The site on this Crp/Fnr family transcriptional regulator from Anaerolineae posed a problem of mixed chemistry. Its largely helical surface interspersed acidic and basic side chains with nonpolar ones, so a binder had to cover hydrophobic patches while accommodating charges of both signs. The binder was a nanobody (VHH) of 116 residues. All structures and effects on binding described here were plausible estimates from computational modelling, and none was measured.

Target sequence: MSTLAKRIRQMNEQISDVFFLDLPGRLARKLLRLAEDHGEQMSDGIFIPLQLTQTDLAEMTGATRVSVNKALRRFRSAGWVSVQGRRFTINDPEALEDLISFSGG

Starting nanobody sequence: QVQLVESGGGLVQPGGRLRLSCAASGFRVFLASFQWYRQSPGTERELVAAISIKGDKTDYGDSVKGRFTISRDNAKTTVYLEMNSLKPEDTATYYCSATRLGREYWGRGTQVTVSS

Predicted structure:
Amino acid sequence: MSTLAKRIRQMNEQISDVFFLDLPGRLARKLLRLAEDHGEQMSDGIFIPLQLTQTDLAEMTGATRVSVNKALRRFRSAGWVSVQGRRFTINDPEALEDLISFSGG
Amino acid sequence: QVQLVESGGGLVQPGGRLRLSCAASGFRVFLASFQWYRQSPGTERELVAAISIKGDKTDYGDSVKGRFTISRDNAKTTVYLEMNSLKPEDTATYYCSATRLGREYWGRGTQVTVSS
């Protein structure tokens, strides 16, 4: 994929996130993207070996640290993600995918 | 770039069986759910089977339940549709699709014809 084509794809994803997703959806999409780019398949989920702060995630999603923290608490309490040493594991990728799918589907 | 390539279609007699394959490339398959759809000329494309990202949940169209089985092999980056007890009404172009990051991707399809 050419550098220009990659940049256009990245811009299209960012516009789609801002225009069509609430914050939990934007956070879910970002975690799934990080899992695609960096993830390692494990028996209980997809491990993302990057250390990520709530500030990093807030910047990536265009949201406040407070709202990101609230969304992460929801994901963790539901068993959808787990966190150890600021590294995330996606334990239920289908649940995150559902947050970024069209709501009627 | 995402690519889905179906194979395994062909001509088969009623009551026969076929196994369709969908070879996936250009993305990490363990982050996608997969579906098989089919379409006959002049009809809407209909869902045949679906398999979840983790592979632990499957769903089927009513007309194929008990006869068709979807499965996935992430190590081979391939999704399968095992079709048994085939009927003339199963004649269609079968399409593999993948859902990832909120987007759907489609193969070009493979023809299945059930006729005596």

Residues were numbered sequentially along each chain, without an antibody numbering scheme. In the starting model, CDR1 residues R28, F30 and L31 lay against the target region comprising A35, E36, G39, Q41 and I46. In CDR2, I53 and K54 met the helix bearing target P93, E94 and E97. In CDR3, R100 formed a salt bridge with target E36, and L101 and G102 made backbone hydrogen bonds to the target. Each candidate carried replacements in the nanobody and was compared with the template, the best design up to that point.

E104T, in CDR3, was predicted to be advantageous. Neither glutamate nor threonine made a steady contact with the target, so the contacts did not explain the gain, although removing a negative charge may have suited a site rich in carboxylates. This candidate became the template.

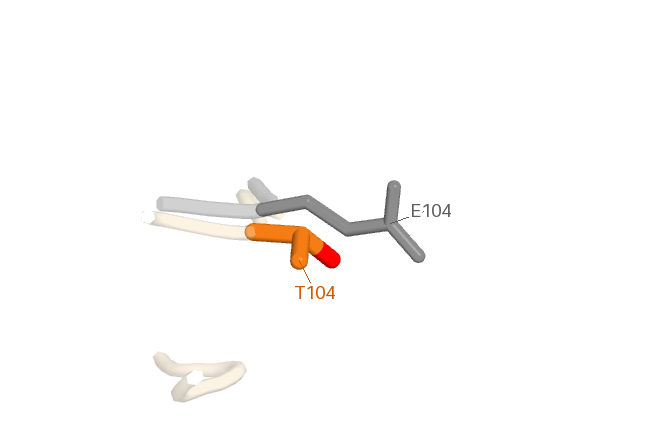
E104T is shown with the old side chain in gray and the new one in orange; target residues, blue in the close-ups, were too distant to be drawn here. Only one of the repeated predictions is pictured each time, with dashes for its possible hydrogen bonds; only those that persist from model to model count as bonds in the text.

I53P in CDR2, combined with R100Y in CDR3, was predicted to be severely damaging. In the template, I53 rested on target P93, E94 and E97 and hydrogen-bonded to E94 through its backbone, while R100 paired with target E36. The candidate could not be placed reliably on the target. Proline has no amide hydrogen to donate and tyrosine has no positive charge, so either replacement could have been responsible. Neither was kept.

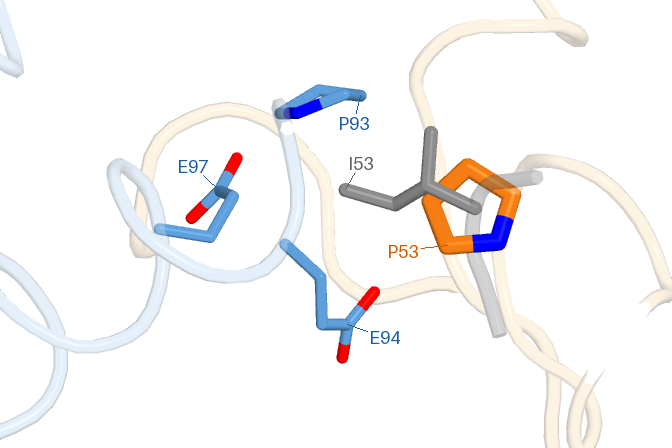
I53P is laid onto the template's pose, with target P93, E94 and E97.

L31I, in CDR1, was expected to hurt and was set aside. Leucine had touched target A35, E36 and I46, whereas isoleucine reached only A35 and I46. Nanobody R28 gained contacts with target D37 and H38, but F30 left target Q41 and I46, and G102 lost its backbone hydrogen bond to target E97. Moving the side-chain branch closer to the backbone apparently disturbed the fit of this template.

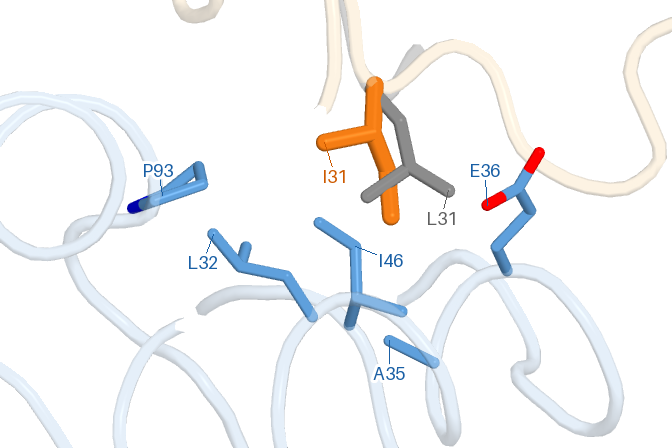
L31I is shown with target L32, A35, E36, I46 and P93.

S33T, also in CDR1, was predicted to be highly damaging. The serine had only grazed target E94, yet with threonine no dependable binding geometry emerged. So slight an original contact did not account for the loss, and the template was unchanged.

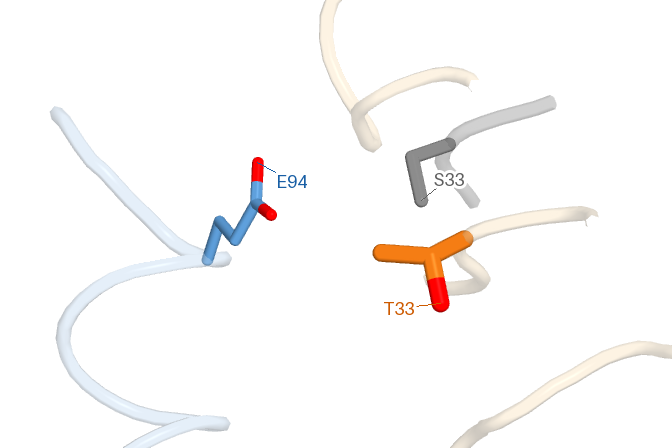
S33T is shown beside target E94.

L101R, in CDR3, was expected to hurt greatly. The leucine had lain against target L32 and R33, with its backbone hydrogen-bonded to target R29 and E97. The arginine candidate had no convincing placement and was discarded. A positive charge was presumably ill suited to a nonpolar contact flanked by target arginines.

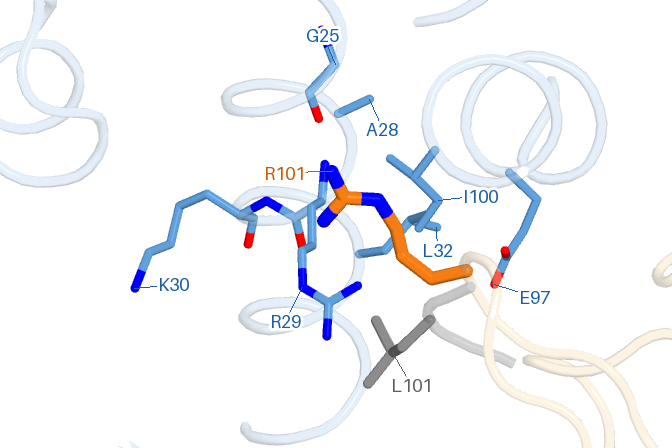
L101R is overlaid on the template's pose, among target residues including R29, L32, E97 and I100.

The CDR1 pair R28K and S33R was predicted to be advantageous, and the modelled pose shifted. At position 28, a hydrogen bond from arginine to the backbone of target G39 gave way to packing of lysine against target E36. At position 33, where serine had scarcely reached the target, arginine formed salt bridges with target E94 and D98, hydrogen-bonded to the E94 backbone and lay along E97. A long cationic side chain was a natural match for this acidic helix face, although the gain could not be assigned to either replacement alone. Both entered the template.

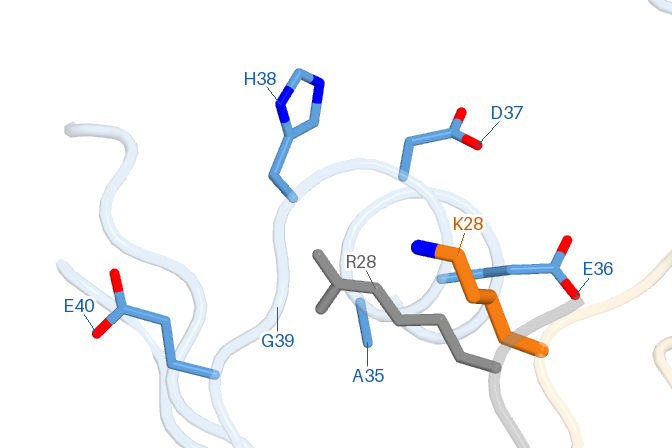
R28K is shown with the target segment from A35 to E40.

G102V, in CDR3, was predicted to be strongly damaging and was rejected. Valine touched target I100 and S101, but the backbone hydrogen bond that glycine had made to target E97 was gone. Nanobody R33 also lost its contact with target E97 and its salt bridge with D98, and K54 lost a hydrogen bond to the backbone of target N91. The added bulk probably held the loop away from the helix.

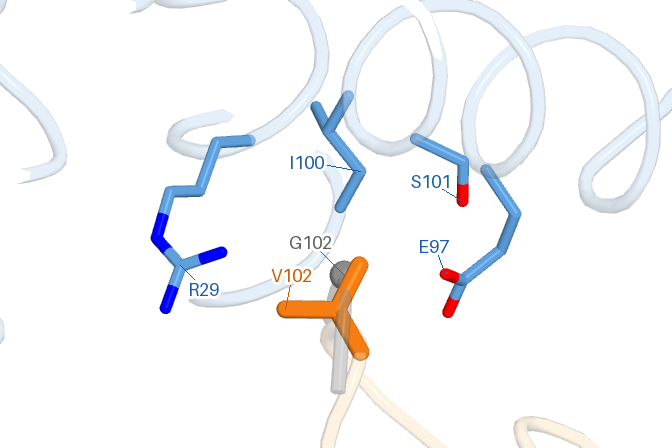
G102V is shown with target R29, E97, I100 and S101.

L31I, now made in the template containing K28 and R33, was expected to help greatly. Where leucine had contacted target A35, E36 and I46, isoleucine settled against L32 and E36, and nanobody K28 gained a backbone hydrogen bond to target E36. The reversal of the earlier result suggested that the preferred shape at position 31 depended on the neighboring residues and the shifted pose. I31 was carried forward.

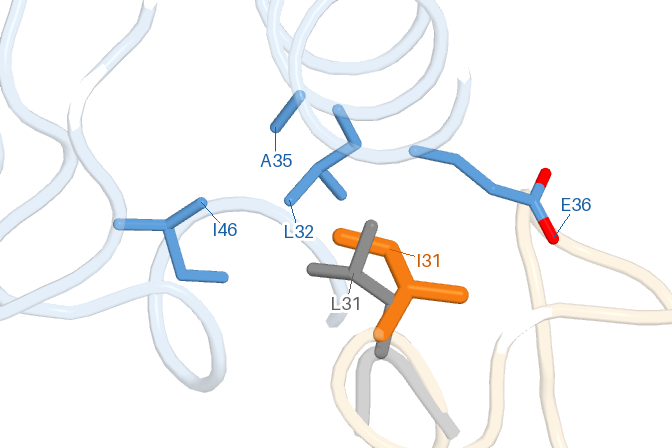
L31I is shown in the template containing K28 and R33, with target L32, A35, E36 and I46.

S52D in CDR2, together with G102S in CDR3, was predicted to be very damaging. S52 had been in marginal contact with target E94, and aspartate pressed a like charge against that glutamate. Serine at 102 gave up the backbone hydrogen bond to target E97 and only brushed E97, I100 and S101. Charge repulsion and the lost bond were both plausible causes, and the pair was dropped.

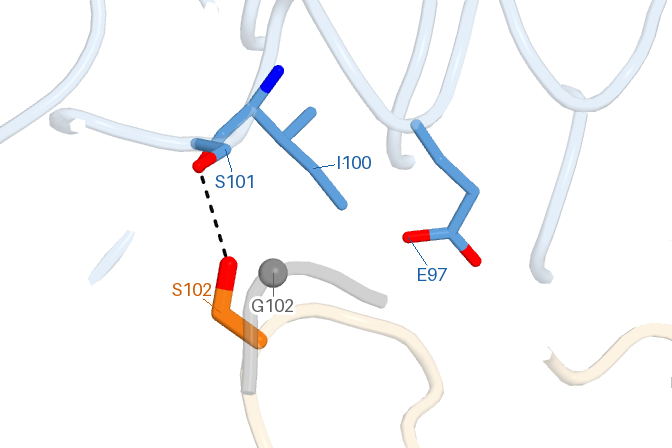
G102S is shown with target E97, I100 and S101.

S52H alone was predicted to be tolerated, with essentially no change. Histidine made fuller contact with target E94 than serine had, which suggested that the position had room for a larger, mostly uncharged side chain but gained little from it. The template retained S52.

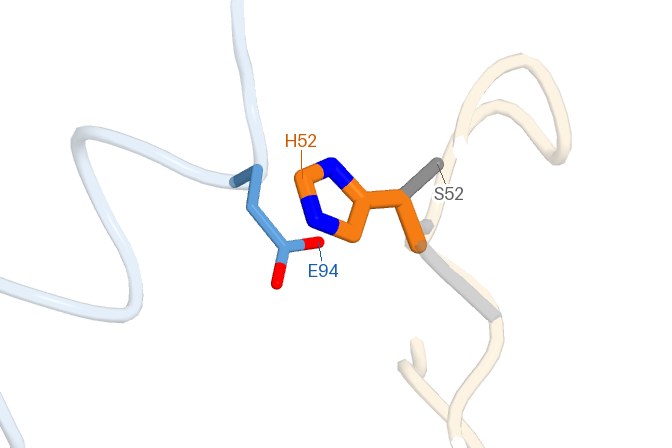
S52H is shown beside target E94.

R100W, in CDR3, was expected to hurt considerably. Tryptophan still touched target E36 and hydrogen-bonded to it, but could not reproduce the salt bridge. The K28 backbone bond to target E36 was also lost, as were the contacts of I31 with target L32 and of nanobody R33 with target E97. Arginine was kept, its pairing with E36 seemingly outweighing the proximity of the like-charged target R33.

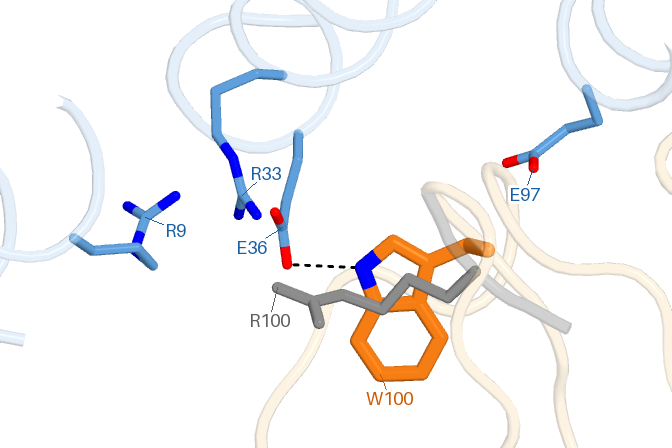
R100W is shown with target R9, R33, E36 and E97.

Combining I53L with R100E was predicted to be severely damaging, and the resulting complex was too uncertain for contacts to be assigned. Leucine altered the shape of the side chain that had covered target P93, E94 and E97, and glutamate put a negative charge where arginine had paired with target E36. The charge reversal seemed the likelier cause, given the result for R100W, but it was not tested separately. Neither replacement was adopted.

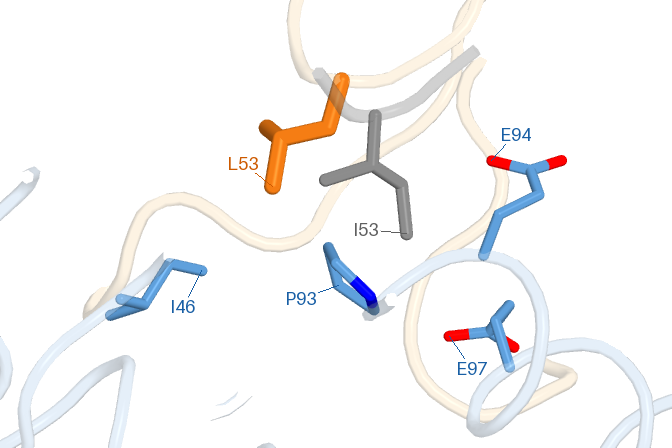
I53L is superimposed on the template's pose, with target I46, P93, E94 and E97.

I53S was expected to hurt. Serine preserved the backbone hydrogen bond to target E94 but lacked the packing of isoleucine against P93, E94 and E97. Nanobody S52 drew closer to target E94, while nanobody R33 lost contact with target E97. The backbone bond was apparently insufficient without a sizeable nonpolar side chain, and I53 remained.

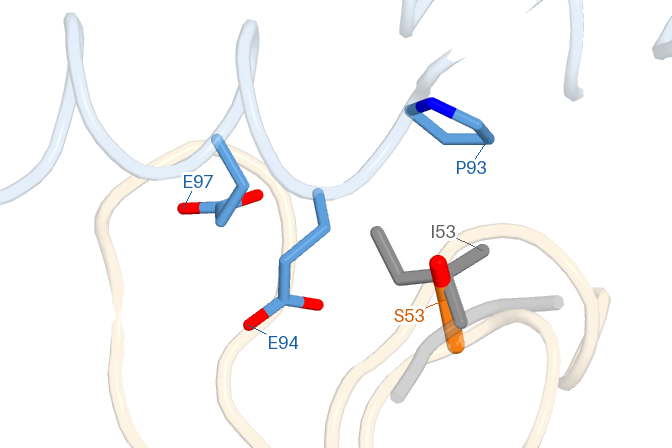
I53S is shown with target P93, E94 and E97.

T99D, in CDR3, was predicted to be tolerated, performing about as well as the template. Aspartate lay against target E97 as threonine had, and nanobody I31 gained a contact with target A35. The contacts did not make clear why an acid beside a glutamate carried no evident penalty. T99 was retained.

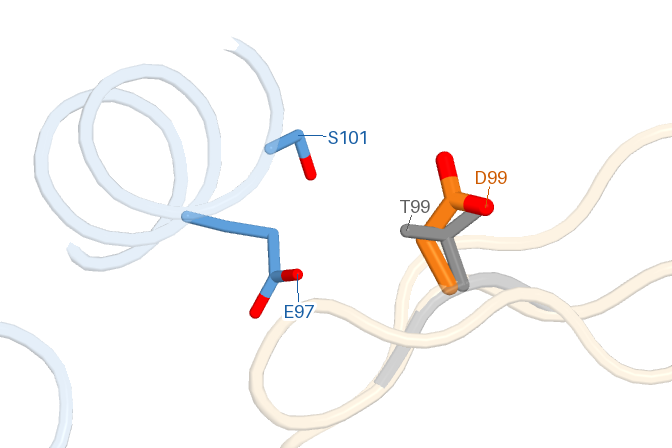
T99D is shown with target E97 and S101.

G102R was predicted to be highly damaging and was not kept. Arginine contacted target I100 and S101 and hydrogen-bonded to S101, but the backbone bond to E97 disappeared. Nanobody R33 again lost its hold on target E97 and D98. In CDR1, K28 exchanged its own backbone bond to target E36 for bonds to the backbone of E36 and G39, and F30 reached target E40. As with valine and serine, a side chain at 102 appeared incompatible with close approach of the loop to E97.

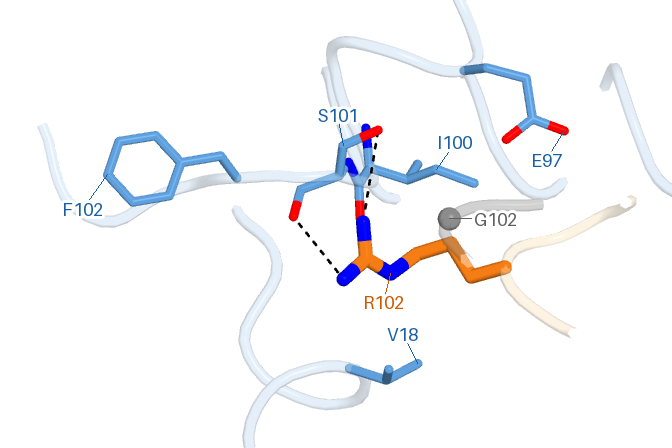
G102R is shown with target V18, E97, I100, S101 and F102.

I53M was expected neither to help nor to hurt appreciably. Methionine reproduced the packing against target P93, E94 and E97 and the backbone bond to E94, although nanobody K54 lost its contacts with target N91 and P93. Another large nonpolar residue could therefore apparently serve here, but the template was unchanged.

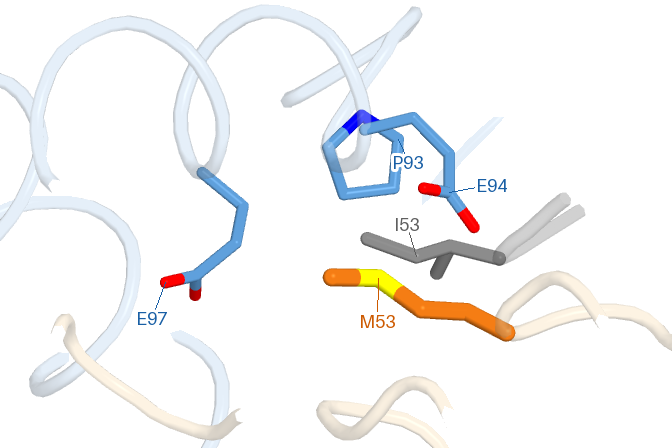
I53M is shown with target P93, E94 and E97.

The best design overall carried R28K, L31I, S33R and E104T. It had a confidently modelled interface and was predicted to be a large improvement on the starting nanobody.

Final nanobody sequence: QVQLVESGGGLVQPGGRLRLSCAASGFKVFIARFQWYRQSPGTERELVAAISIKGDKTDYGDSVKGRFTISRDNAKTTVYLEMNSLKPEDTATYYCSATRLGRTYWGRGTQVTVSS

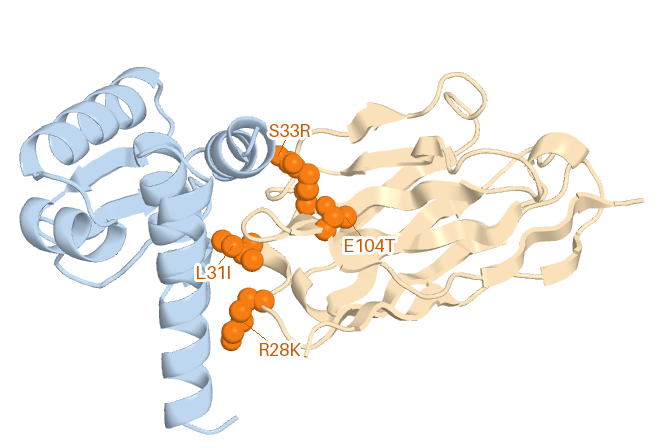
The final complex is shown with the target in pale blue, the nanobody in pale orange and the side chains that differ from the start as orange spheres.

The predictions favored a binder that met the target's acidic groups with arginines: at position 100 for target E36, and at position 33, introduced together with K28, for target E94 and D98. Between these charges they favored nonpolar side chains, with leucine at 101 against target L32 and R33, and isoleucine or methionine at 53 over target P93, E94 and E97. Isoleucine at 31, against target L32 and E36, was preferred only once K28 and R33 were present. F30 covered target E36, Q41 and I46 but was never varied. Position 102 was best left as glycine, with its backbone bonded to target E97, whereas histidine at 52 and aspartate at 99 made little difference, and threonine was preferred to glutamate at 104. The changes to avoid, according to the predictions, were a side chain at 102, loss of the positive charge at 100, arginine at 101, threonine at 33, serine at 53 and, less certainly, an acid at 52 facing target E94.